The target is a fungal BolA-like protein: MLARLRPRSLRFYSTPSPPSGLSNNERALYQKLAKRFSPTALNVQDVSGGCGDFYAIVIASDEFKGLSKIKQHKLVNSALAEEIKSMHGLQLQTMLPGGK

The starting binder is an antibody Fv: VH: QVQLVESGGGVVRPGRSLRLSCAASGFWFSIFSMNWVRQAPGKGLEWVAYISYDGSSKYYRDSVKGRFTISRDDSKNTLYLQMNSLRTEDTAVYYCARNVEAPGDDGHPYTTIDVWGLGTTVTVSS VL: DIVMTQSPLSLSVTPGEPASISCRSSQSLVNSNGVNLLDWYLQKPGHSPQLLINLASKLLSGVPDRFSGSGSGTEYTLKISRVEAEDVGVYYCMQNLQLPYTFGQGTKLEIK

Every structure and binding outcome described here is computed, not measured. Binder residues are labelled heavy or light and numbered sequentially along each chain.

The site spans a target sheet and its neighbouring loops and helices. Heavy CDR-H1 lies over target N43, Q45, V47, A56 and V58. Heavy CDR-H3 covers target F54, pairs with the backbone of target L90 and reaches the helical residues N77 and I84. Light CDR-L2 meets the target loop residues D53 and H88.

## Trial 1: heavy 99 and 114, light 61

Relative to the start, heavy N99D/D114W with light S61R is predicted to strongly disfavor complex formation. Originally, light S61 hydrogen-bonds to target D53, heavy D114 rests against target F54, and heavy N99 grazes target Q91. The variant cannot be placed reliably on the target. Added bulk may be responsible, but no single swap can be blamed.

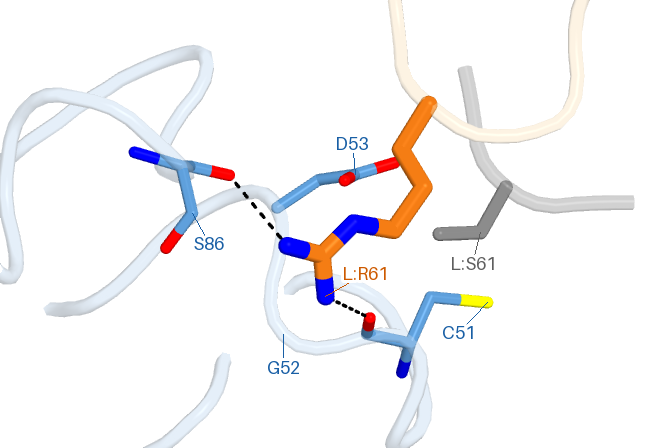
Light S61R near target C51, D53 and S86, with the old side chain gray, the new one orange and target residues blue. Each close-up shows one of several predicted models, with close polar atoms joined by dashes; the description keeps to bonds found in a majority of the models.

## Trial 2: heavy 28

The binder with heavy W28I is a predicted hit comparable to the start, which is retained. Tryptophan spreads across target N43, V44, Q45, A56 and V58, whereas isoleucine reaches only N43. The broad footprint of this CDR-H1 ring apparently adds little.

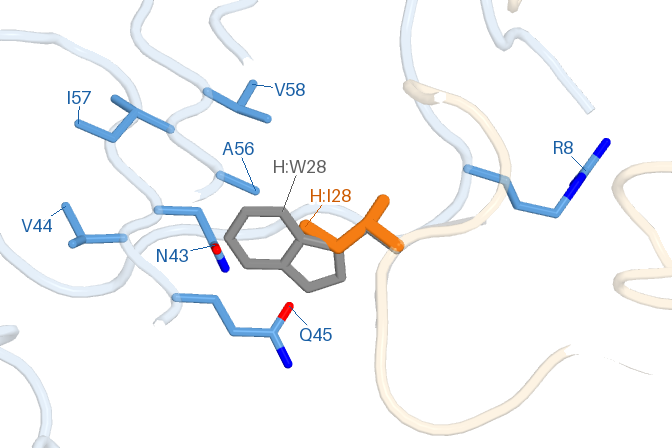
Heavy W28I with target N43, V44, Q45, A56 and V58.

## Trial 3: heavy 101

Heavy E101F makes predicted binding much weaker. In CDR-H3, the glutamate pairs backbone to backbone with target L90 and hydrogen-bonds to target Q91 through both main chain and side chain. Phenylalanine yields no dependable binding geometry, perhaps because a bulky ring suits this polar strand edge poorly.

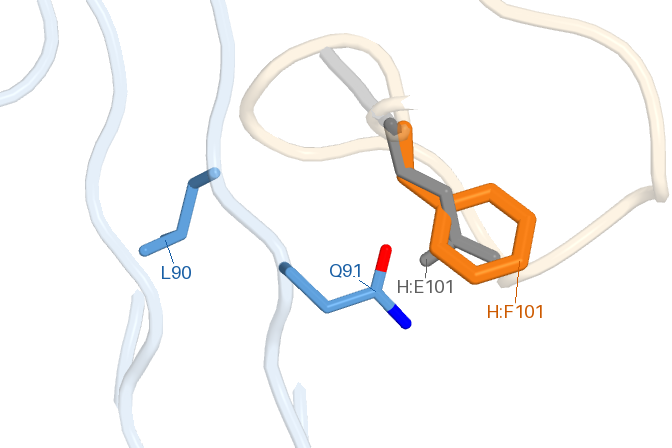
Heavy E101F beside target L90 and Q91.

## Trial 4: heavy 109

The predicted affinity conferred by heavy P109R exceeds that of the start, and the swap is carried forward. Neither residue touches the target consistently, so direct contacts do not explain the gain. Elsewhere in CDR-H3, heavy P103 gains target M87 and H88, heavy D106 meets target K74, and heavy H108 leaves target I70. Removing proline's backbone constraint may let the loop settle differently.

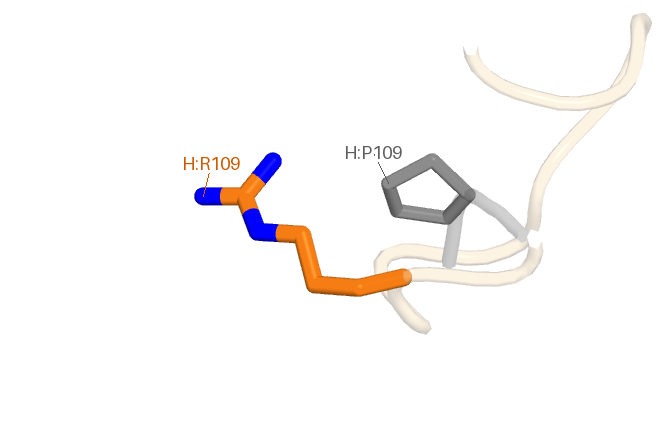
Heavy P109R, with no target residue near enough to draw.

## Trial 5: heavy 103

Variant heavy P103Y has much higher computed affinity than the best design so far and replaces it. Proline lies against target I84, M87, H88 and G89. Tyrosine covers much the same patch, adds target L90, hydrogen-bonds to target N77 and pairs with the H88 backbone. A ring tipped with a hydroxyl plausibly suits a hydrophobic patch with a polar rim.

The binder also shifts, bringing heavy V2 and F27 against target V47 and letting heavy R109 hydrogen-bond to target H73, while heavy D106 leaves target K74.

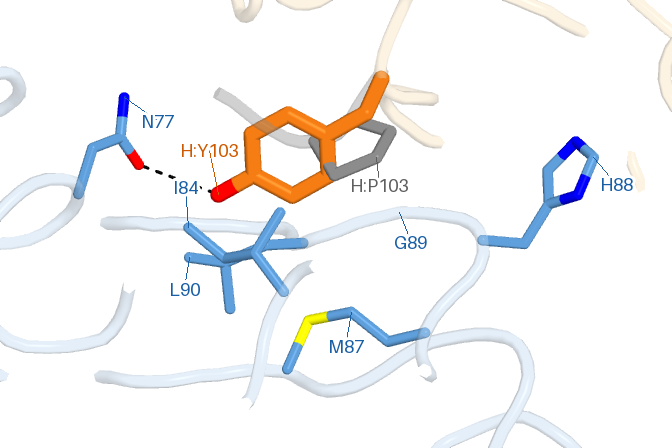
Heavy P103Y among target N77, I84, M87, H88, G89 and L90.

## Trial 6: heavy 98 and 103, light 61

Bearing heavy R98M/Y103L and light S61Y, the binder is expected to bind far less strongly. Heavy M98 loses arginine's hold on target V47, including a hydrogen bond to its backbone. Heavy L103 stays paired with target H88 but gives up N77, I84, M87 and L90. Light Y61 trades hydrogen bonds to target D53 for contact with C51. Each swap removes a polar anchor, and their effects cannot be separated.

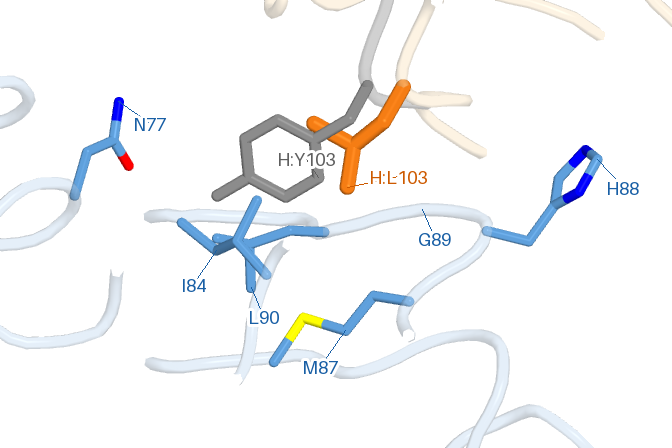
Heavy Y103L with target N77, I84, H88 and G89.

## Trial 7: light 60

Relative to the best design so far, light L60R is predicted to strongly disfavor complex formation. This CDR-L2 leucine nestles against target D53, F54 and H88. Arginine keeps F54 and H88 and forms a salt bridge with D53, so the contacts alone do not explain the loss. Partly burying a charge may cost more than the bridge returns.

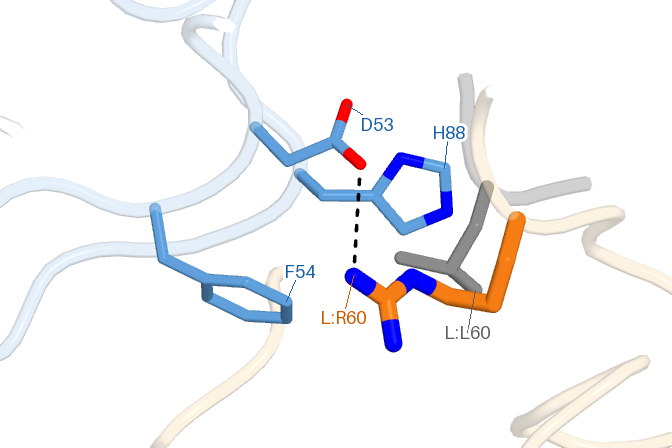
Light L60R beside target D53, F54 and H88.

## Trial 8: heavy 103 and 109, light 30

The binder with heavy Y103Q/R109E and light V30L is a much weaker predicted hit than the best design so far. Heavy Q103 retains only target I84 and the H88 backbone pairing. Heavy R109 hydrogen-bonds to target H73, N77 and the L90 backbone, whereas glutamate, shorter and normally unable to donate such bonds, only brushes N77 and L90. Light 30 makes no lasting contact either way, so the heavy swaps are the likelier causes.

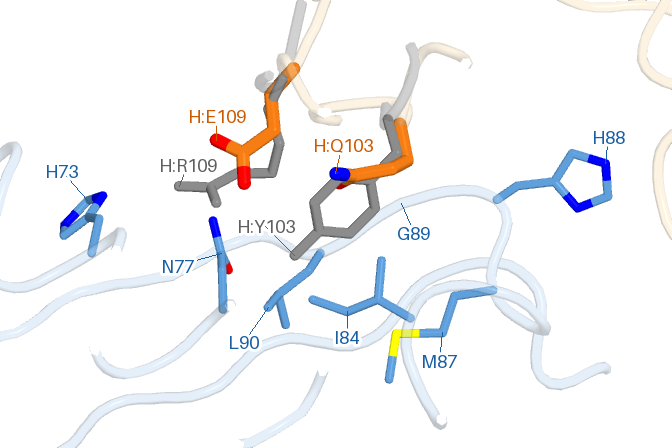
Heavy Y103Q/R109E with target H73, N77, I84, H88 and L90.

## Trial 9: light 54

Light N54Y makes modelled binding weaker. At this framework position, both asparagine and tyrosine touch target H88 and hydrogen-bond to it. The unchanged contacts leave the decline unexplained, although the larger ring may be harder to accommodate.

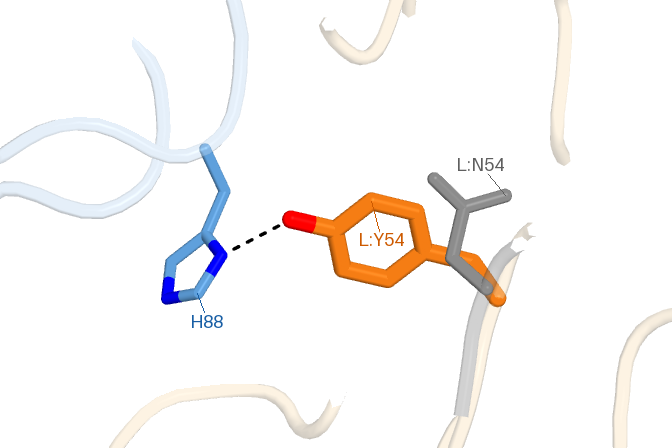
Light N54Y next to target H88.

## Trial 10: light 60

The computed affinity conferred by light L60N trails that of the best design so far by a wide margin. Asparagine loses leucine's contact with target D53 and only skims F54 and H88, though light S61 gains some packing against D53. Together with light L60R, this suggests that the position needs a nonpolar side chain.

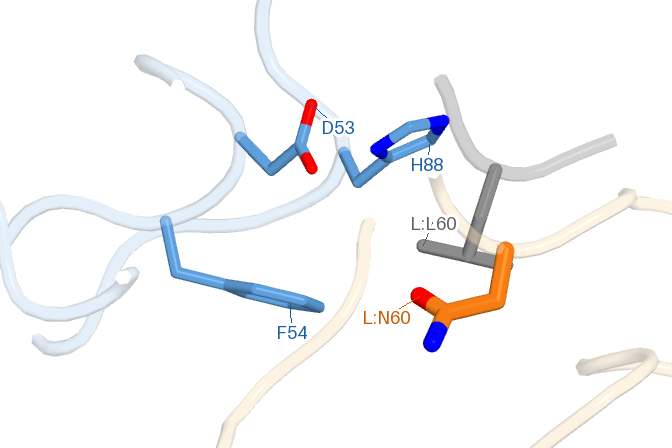
Light L60N with target D53, F54 and H88.

## Trial 11: heavy 100

Variant heavy V100L has much lower predicted affinity than the best design so far. Leucine keeps valine's contact with target F54 and adds G89, so no lost contact accounts for the result. Its longer reach may crowd the site, or valine's branching at the beta carbon may help hold CDR-H3 in shape.

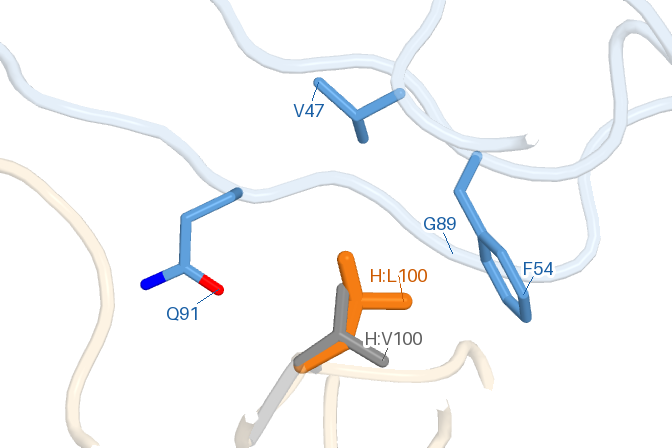
Heavy V100L among target V47, F54, G89 and Q91.

## Trial 12: heavy 99, 100 and 103

Bearing heavy N99A/V100I/Y103N, the binder is expected to bind with about unchanged strength, and the swaps are not kept. Heavy 99 still only grazes target Q91, and heavy I100, beta-branched like valine, stays against target F54. Heavy N103 replaces much of tyrosine's packing and its bond to target N77 with hydrogen bonds to the backbones of I84, M87 and H88. Heavy R109 loses its bond to target H73. The new bonds may offset these losses, though the accompanying swaps could also compensate.

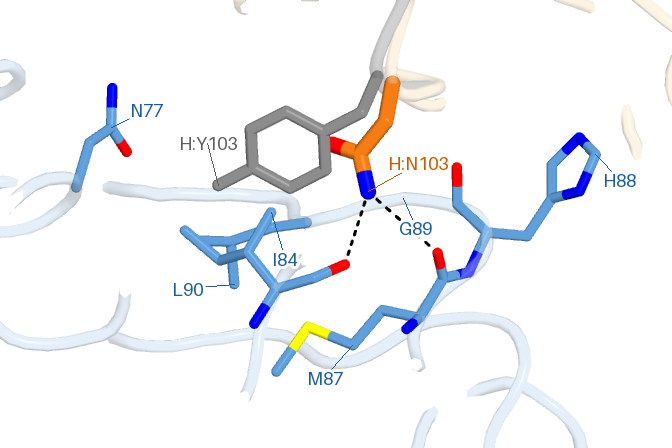
Heavy Y103N with target N77, I84, M87 and H88.

## Trial 13: heavy 28 and 33, light 59

Relative to the best design so far, heavy W28I/S33G with light L59R is predicted to favor complex formation, and all three swaps are carried forward. Heavy I28 covers less of the sheet than tryptophan, touching target N43 and Q45, but its backbone hydrogen-bonds to Q45. Nearby, heavy I31 gains target Q93. Before and after, heavy 33 has no stable contact and light 59 merely brushes target H88.

Heavy W28I alone is neutral in the starting design, so the gain probably depends on the other swaps or the altered CDR-H3.

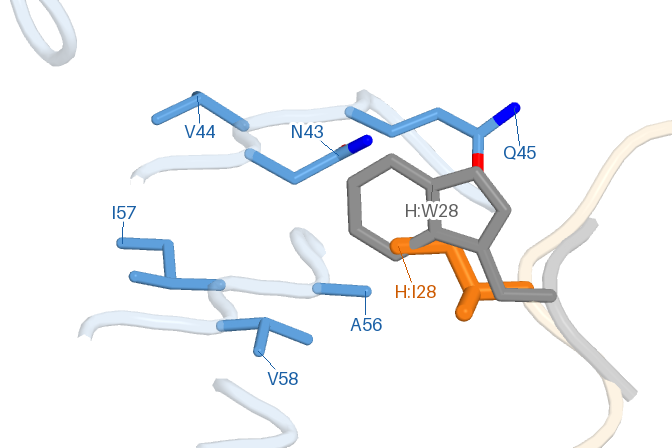
Heavy W28I near target N43, Q45, A56 and V58.

## Trial 14: heavy 27

The binder with heavy F27L is a weaker predicted hit than the best design so far. Phenylalanine rests on target V47, while leucine scarcely reaches V47 or Q45. Neighbouring heavy I28 exchanges packing against target Q45 for V58. The ring may both cover the valine and position CDR-H1.

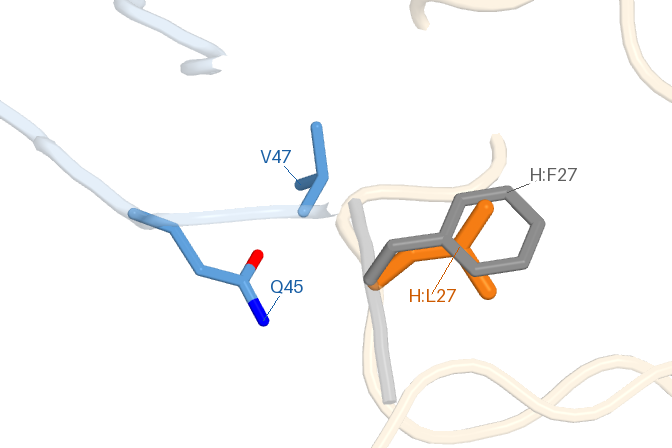
Heavy F27L beside target Q45 and V47.

## Trial 15: heavy 100, 101 and 103

Heavy V100N/E101Y/Y103M makes predicted binding much weaker. Heavy N100 puts a polar amide where valine meets target F54. Heavy Y101 stays paired with target L90 but leans on Q91 without hydrogen-bonding to it. Heavy M103 loses target N77, I84, M87 and L90, and CDR-H1 loosens at target Q45 and V47. Added contacts around target F54 and H88 apparently do not compensate, and no swap is isolated as the cause.

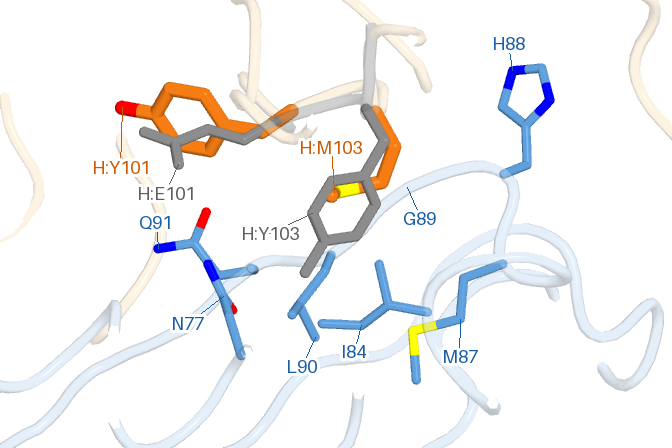
Heavy E101Y/Y103M with target N77, I84, H88, L90 and Q91.

## Trial 16: heavy 26, 32 and 98

The modelled affinity conferred by heavy G26T/F32L/R98W falls far below that of the best design so far. Heavy T26 bonds to target Q45 through its side chain where glycine uses its backbone, and heavy W98 preserves arginine's contacts with target V47. Heavy L32 loses phenylalanine's packing against target V47 and A56 and hardly reaches Q91. Heavy V2 and F27 also leave target V47. Uncovering this valine may explain the loss, but it cannot be assigned to one swap.

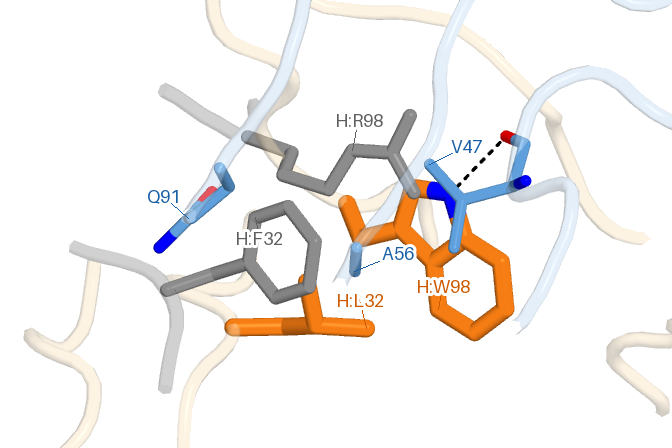
Heavy F32L/R98W near target V47, A56 and Q91.

## The best design and what the target wants

The best design overall comes from trial 13 and carries heavy W28I/S33G/P103Y/P109R and light L59R. Its interface is confidently modelled, and its predicted binding is far stronger than that of the start.

Its sequence is: VH: QVQLVESGGGVVRPGRSLRLSCAASGFIFSIFGMNWVRQAPGKGLEWVAYISYDGSSKYYRDSVKGRFTISRDDSKNTLYLQMNSLRTEDTAVYYCARNVEAYGDDGHRYTTIDVWGLGTTVTVSS VL: DIVMTQSPLSLSVTPGEPASISCRSSQSLVNSNGVNLLDWYLQKPGHSPQLLINLASKRLSGVPDRFSGSGSGTEYTLKISRVEAEDVGVYYCMQNLQLPYTFGQGTKLEIK

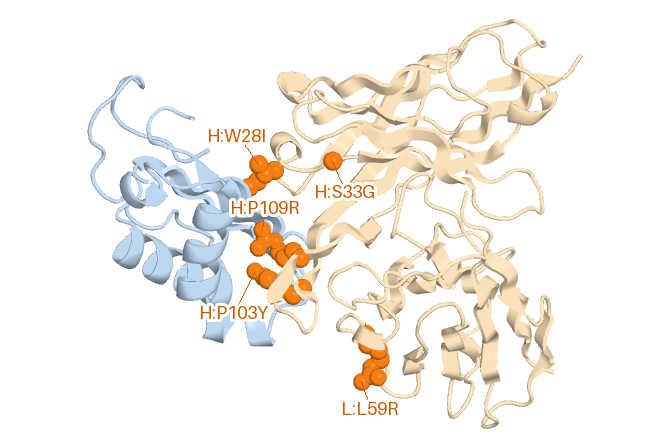
The final complex, with the target pale blue, the binder pale orange and side chains that differ from the start as orange spheres.

The predictions favor a CDR-H3 that pairs with the target backbone at H88 and L90 and fills the patch beside N77 and I84. Tyrosine at heavy 103 does this with the largest gain, while asparagine is comparable in one combination. Arginine at heavy 109 supplies hydrogen-bond donors to target H73, N77 and L90 once the tyrosine is present. A beta-branched hydrophobic residue appears to suit heavy 100, against target F54, and glutamate is preferred over an aromatic ring at heavy 101.

Around this core, the predictions favor covering target V47 with heavy F27, F32 and R98, although only F27 is tested alone. Heavy 28 does not need a large ring. Near target D53 and H88, they favor leucine at light 60, asparagine at light 54 and, less certainly, serine at light 61.

They disfavor polar or charged residues at light 60, leucine at heavy 27 or 100, tyrosine at light 54, and combinations that strip hydrogen bonds without replacing them. An added contact, even a salt bridge, does not by itself mean stronger predicted binding.